Client: The site on my target, a DUF4268 domain-containing protein, mixes charged and polar side chains with a few aromatic rings, mostly on loops and strands. How can a binder compete with water for such a surface?

The target sequence is: MTDDLQRYLQVFAQKATAAGLPVRNPGSNWVPLTPLARGSHVSLSVARNQIQVNLNNDDDADRTKFELLHADRAAVEKEVGEGLTWEKKDGRKKTSVRATMDAGYGDREWDAQHEWALRMISRFQRSFGTRLG

My starting 64-residue minibinder is: SQAAWELFLQLIVVAFNNEEEFYEDTAGMSEAEARALLRRIARRQGVPDEEADAAFDEFWRELQ

Predicted complex (target, then binder):
Amino acid sequence: MTDDLQRYLQVFAQKATAAGLPVRNPGSNWVPLTPLARGSHVSLSVARNQIQVNLNNDDDADRTKFELLHADRAAVEKEVGEGLTWEKKDGRKKTSVRATMDAGYGDREWDAQHEWALRMISRFQRSFGTRLG
Amino acid sequence: SQAAWELFLQLIVVAFNNEEEFYEDTAGMSEAEARALLRRIARRQGVPDEEADAAFDEFWRELQ
């Protein structure tokens, strides 16, 4: 069902733009932001029953970015306000840091999901932007 | 089908961040290798191979 997902992403992108976030056009199931540093960007990913705010480090084969951020994990999680998932993904050039909400476009409270995503994206941009930028 | 495509998205957000990341990681794989990967992801979530295959077929069709 792409109609609900497309609407979800379009409404989110409009809200994010209105809030001054540097969103780019939605993909099939996600909305990327303009990179906060070379090779690193924040995104919202959406499924029927789960959404994620991710920091994506696309150029991290040697894990330099991941280890820099992970060494400061306690401070990052305090700034973001919750514990995060930290993924090195052996064998891949990418690393990520993720916040997850157990709700998605198949649930009825889209506004609450969008508001959570907006807050989390802002926190990711500040916390990771100061460390990677 | 829409149900199969929605299942594909649900499966990949658990193991990947988005569809583009799944595509990038599987770009050098054969169809059989990429299908095996999605089956593995699906098994971790209790999804049978038959349903994982239907989800994979929707993803693969969109690539063509």

Consultant: Polar groups that give up water need new partners at the right distance and angle, while nonpolar surfaces need a close fit. Every structure here is a computed model, and every binding outcome is a prediction drawn from those models, not a measurement.

Client: What does V13Q+E20F do to the starting design?

Consultant: It ranks worse, so the start remains the running best. Neither design has a reliable placement on the target, which leaves no contacts to explain the drop.

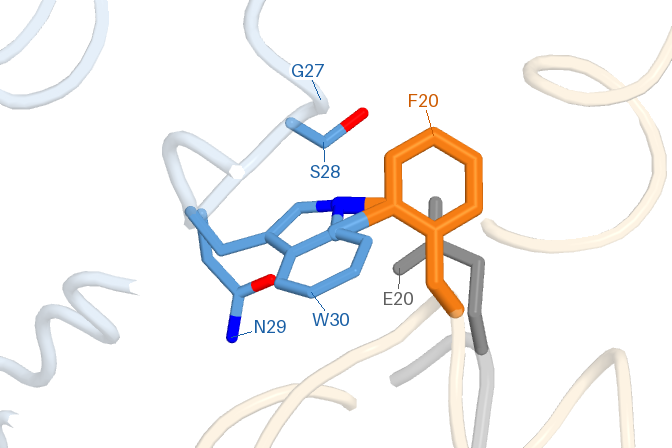
The E20F mutation is shown with target Gly27, Ser28, Asn29 and Trp30, with the old side chain gray, the new one orange and target residues blue. Here and below, any dashes link polar atoms that lie close in one sampled model; the text counts only contacts that most of the models share.

Client: And V13S+A15Q, both in the binder's first helix?

Consultant: That also ranks worse and is dropped. The binding mode is still uncertain, and neither mutation can be blamed separately.

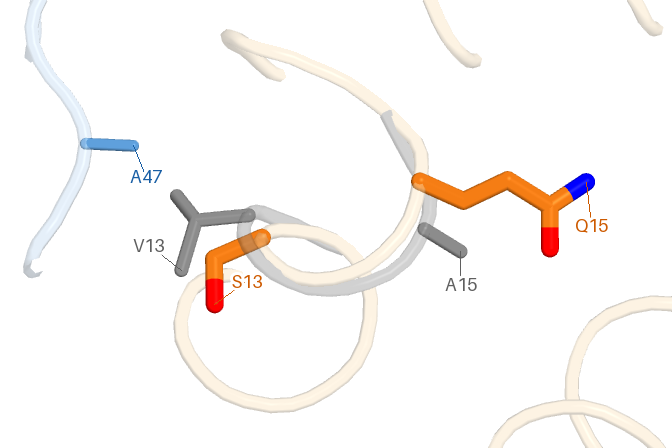
V13S+A15Q appears with target Ala47, the old binder laid onto the new pose.

Client: How does E6D+F16G fare?

Consultant: It ranks far better and becomes the running best. The binder now has a defined position. Its Asp6, in the first helix, rests against target Arg48 and Tyr105, forming a salt bridge with the arginine and a hydrogen bond with the tyrosine. Gly16, in the binder's loop, only brushes target Gln52, Lys89, Lys94 and Arg98. The shorter acid may fit more neatly, and removing the phenyl ring may relieve crowding, but this step cannot divide the credit.

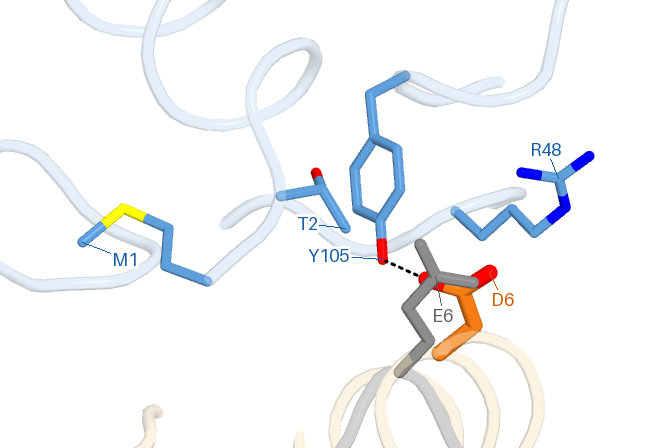
E6D is shown with target Met1, Thr2, Arg48 and Tyr105.

Client: What about V13L on that background?

Consultant: It ranks worse, so Val13 stays. Both residues touch target Ala47 and Gln52 and make a backbone hydrogen bond to Gln52, while leucine also reaches Ser45 and Val46. Elsewhere, binder Asp25 gains contact with target Arg92, but binder Gln10 loses Ala47. The extra bulk may shift the helix unfavorably.

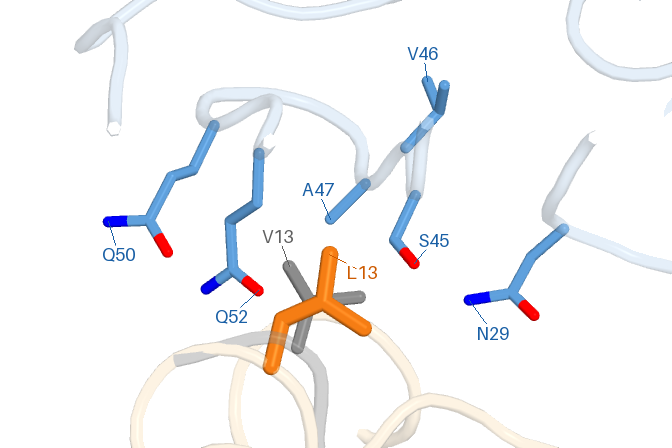
V13L is shown with target Ser45, Val46, Ala47 and Gln52.

Client: What happens with G16E?

Consultant: The design ranks worse, and glycine is kept. The glutamate forms a salt bridge with target Arg98 but also presses against target Glu87, and binder Leu9 loses target Tyr105. Repulsion between the acids plausibly outweighs the new bridge.

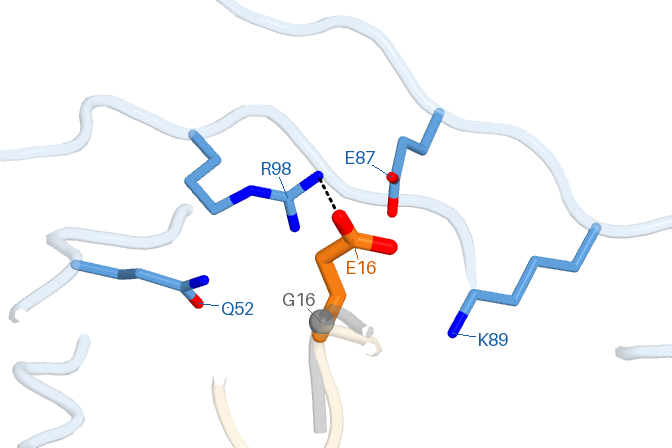
G16E appears with target Gln52, Glu87, Lys89 and Arg98.

Client: And E19V, in the second helix?

Consultant: This ranks far better and is carried forward. Valine gives up the glutamate's hydrogen bond to target Ser28, but nestles against Ser28 and Asn29 and keeps the backbone hydrogen bond to Asn29. Binder Glu20 gains contact with target Gly27 and Ser28, although binder Gln10 loses target Ala47. A compact nonpolar side chain probably lets the helix sit closer to this target loop.

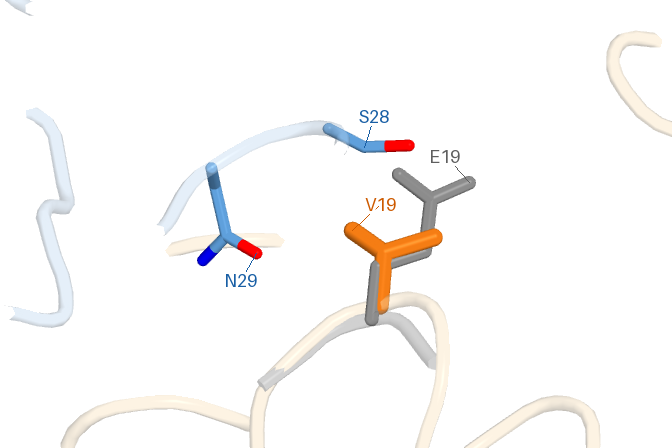
E19V is shown beside target Ser28 and Asn29.

Client: How about E21R+D25L, further along that helix?

Consultant: The pair ranks worse and is set aside. Binder Glu21 pairs with target Lys94 while lying near target Asp58; arginine reverses this, pairing with Asp58 and putting a positive charge beside Lys94. Leu25 touches target Arg92 but forfeits the aspartate's salt bridge to it, and binder Val19 loses its packing against target Asn29. The original charge pairing seems to suit this patch better.

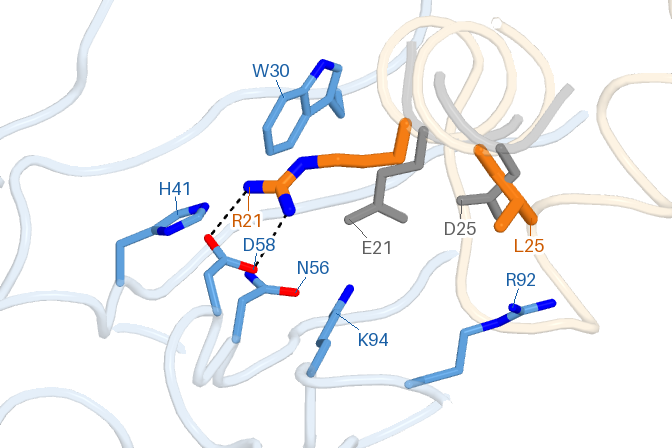
E21R+D25L appears with target Asp58, Arg92 and Lys94.

Client: What does V13T do?

Consultant: It ranks about the same, so the running best keeps valine. Threonine preserves the contacts with target Ala47 and Gln52 and adds a hydrogen bond to Asn29. It has nearly valine's shape, and the new bond may merely repay the cost of taking its hydroxyl out of water.

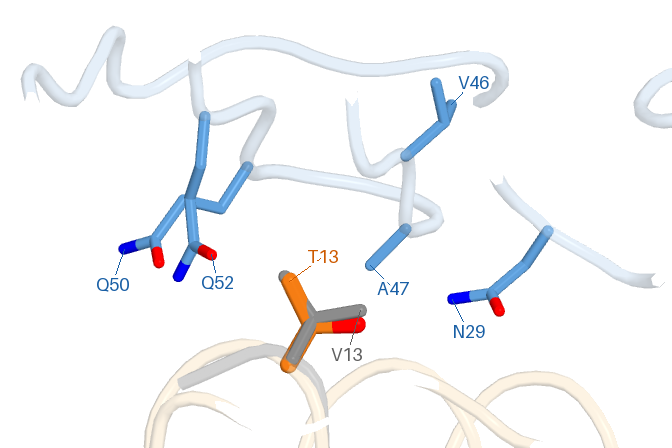
V13T is shown with target Asn29, Ala47 and Gln52.

Client: And D6E?

Consultant: That ranks worse, and Asp6 stays. Glutamate retains the salt bridge to target Arg48 and the hydrogen bond to Tyr105, but packs against Thr2 instead of Arg48. Binder Leu9 also loses Tyr105, and new contacts with target Lys89 and Lys94 elsewhere do not rescue the design. This step isolates position 6 and suggests that length matters as well as charge.

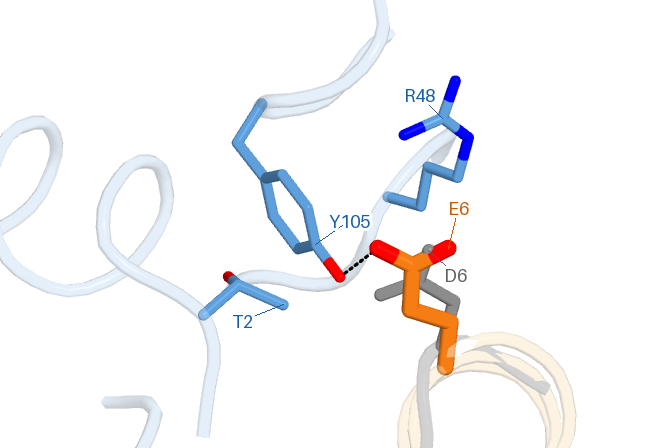
D6E is shown with target Thr2, Arg48 and Tyr105.

Client: Where does V19K land?

Consultant: It ranks worse than the running best. Lysine touches and hydrogen-bonds to target Ser28 and keeps the backbone bond to Asn29, but lacks valine's packing against Asn29. As with glutamate, a long charged side chain appears to fit less snugly here.

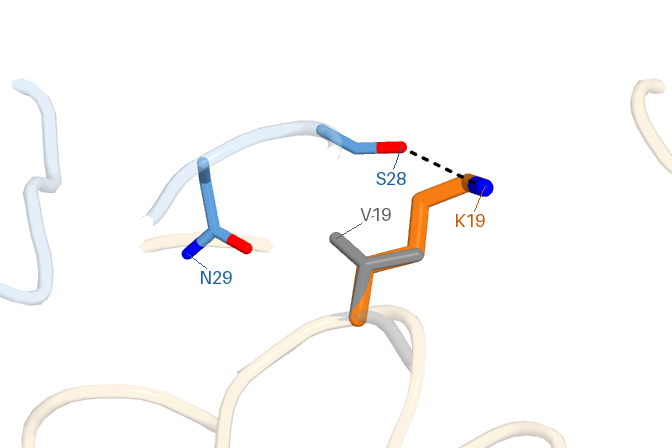
V19K appears beside target Ser28 and Asn29.

Client: What about D6Y?

Consultant: The variant ranks far worse. Tyrosine lies against target Thr2, Arg48 and Tyr105 with neither the aspartate's salt bridge nor its hydrogen bond. Packing is also lost between binder Leu9 and target Tyr105, and between binder Val19 and target Asn29. A ring seems a poor substitute for the carboxylate.

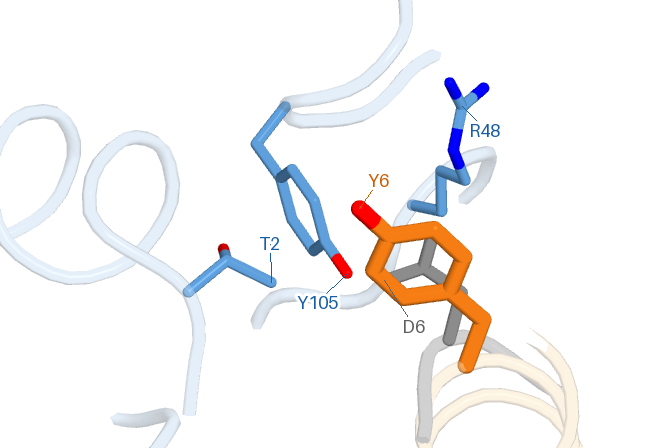
D6Y is drawn with target Thr2, Arg48 and Tyr105.

Client: And D6F?

Consultant: It too ranks far worse, so aspartate remains. The binder can no longer be placed reliably, so its contacts are unknown. Phenylalanine cannot supply the aspartate's polar bonds to target Arg48 and Tyr105, which is a likely cause.

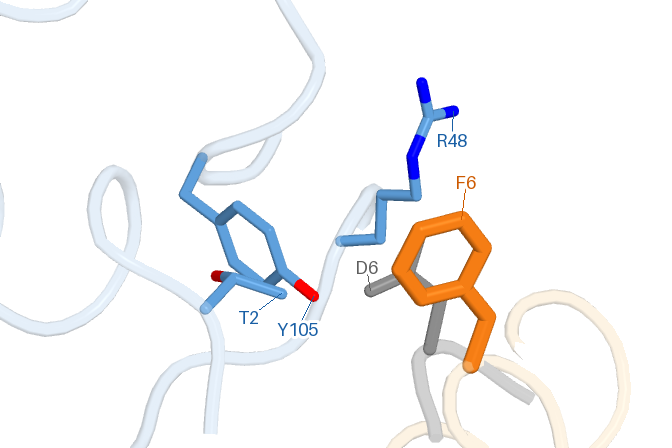
D6F appears with target Thr2, Arg48 and Tyr105.

Client: What does Q2E do, near the binder's amino terminus?

Consultant: The ranking is essentially unchanged, and glutamine stays. Either side chain touches target Thr2, so the added charge seems to matter little.

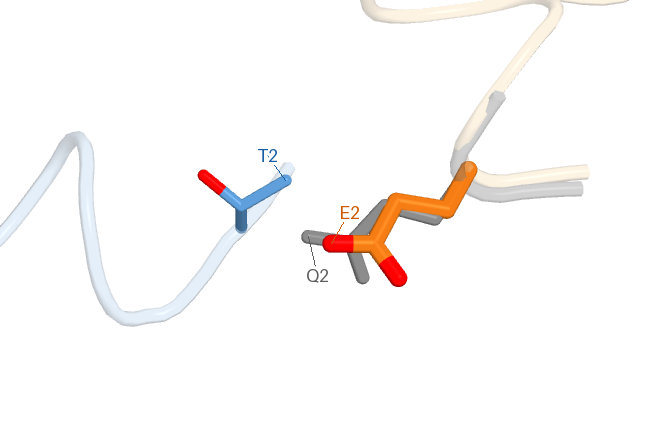
Q2E is shown beside target Thr2.

Client: How does V14E+V19E fare?

Consultant: It ranks worse and is dropped. Binder Val14, in the first helix, only grazes target Gln50 and Gln52, whereas Glu14 packs against Gln50 and hydrogen-bonds to it. Binder Glu19 regains its hydrogen bond to target Ser28 but loses the packing against Asn29. Other contacts form elsewhere, yet the earlier steps at position 19 suggest that losing that valine outweighs the gains. The effect of V14E alone is unknown.

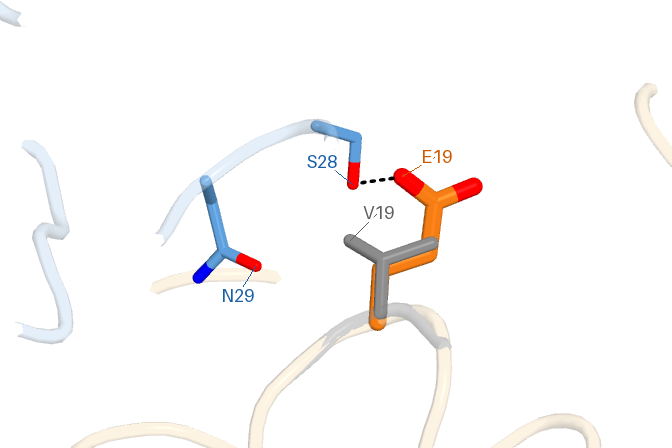
V19E is drawn with target Ser28 and Asn29.

Client: What about L9F+N18E?

Consultant: Together they rank far worse, and neither is kept. In the first helix, Leu9 touches target Asn29, Ala47 and Tyr105; phenylalanine keeps Asn29 but trades the others for Met1 and Leu5. In the binder's loop, Glu18 retains the asparagine's contact with target Trp30 and adds a salt bridge to Lys94. The altered packing at position 9 may be the cost, but neither mutation is tested alone.

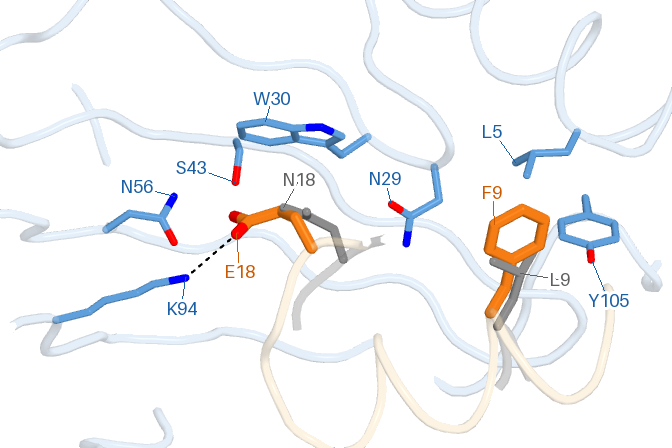
L9F+N18E appears with target Leu5, Asn29, Trp30, Lys94 and Tyr105.

Client: And Y23R, in the second helix?

Consultant: It ranks better and becomes the running best. Neither tyrosine nor arginine makes lasting contact with the target, so the contacts do not explain the gain.

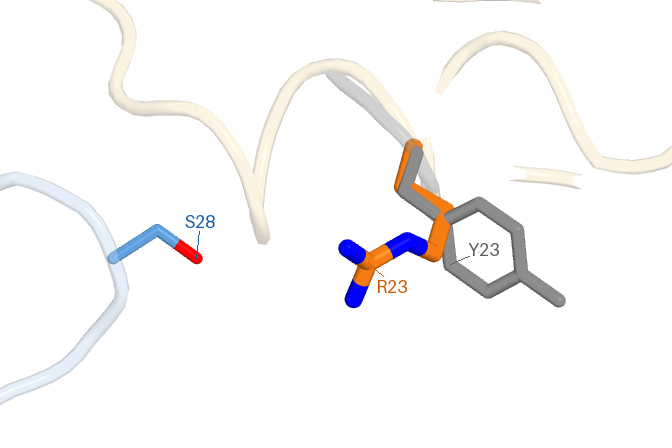
Y23R is shown with target Ser28.

Client: What happens with A15I+E20K?

Consultant: That ranks far worse and is discarded. Binder Glu20 lies against target Gly27, Ser28 and Trp30, hydrogen-bonding to Trp30 and to both the backbone and side chain of Ser28. Lysine keeps only the packing against Trp30, and binder Val19 loses Ser28. Binder Ala15 scarcely reaches target Glu87, while Ile15 makes a backbone hydrogen bond to target Lys89. Losing the glutamate's network is the likelier cause, since lysine's charged amine cannot accept hydrogen bonds, though the paired mutations leave that unproven.

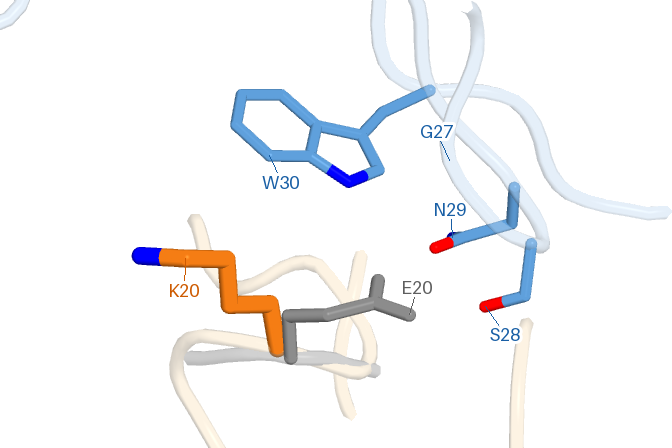
E20K appears with target Gly27, Ser28, Asn29 and Trp30.

Client: Which design is best overall?

Consultant: The one carrying E6D+F16G+E19V+Y23R. It ranks far better than the start, and its interface is predicted with confidence.

Its sequence is: SQAAWDLFLQLIVVAGNNVEEFREDTAGMSEAEARALLRRIARRQGVPDEEADAAFDEFWRELQ

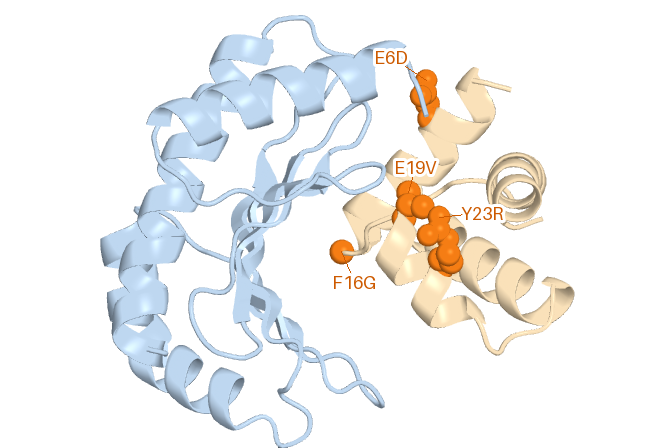
The whole final complex is shown with the target pale blue, the binder pale orange and the side chains that differ from the start as orange spheres.

Client: So what does this target want from a binder?

Consultant: In the first helix, the predictions favor a short acid at position 6, facing target Arg48 and Tyr105, and a small branched residue, valine or threonine, at 13 against Ala47 and Gln52. Between them, the best design keeps Leu9 against target Asn29 and Tyr105. In the binder's loop, glycine is favored at 16.

In the second helix, they favor compact, nonpolar Val19 against target Ser28 and Asn29, and arginine over tyrosine at 23, for unclear reasons. With evidence only from paired mutations, they also favor Glu20 bonded to target Ser28 and Trp30, and acids at 21 and 25 paired with target Lys94 and Arg92.

They disfavor aromatic rings or a longer acid at binder position 6, leucine at 13, glutamate at 16 and long charged side chains at 19. An added contact or salt bridge does not by itself improve predicted binding; size and neighboring charges appear to count too.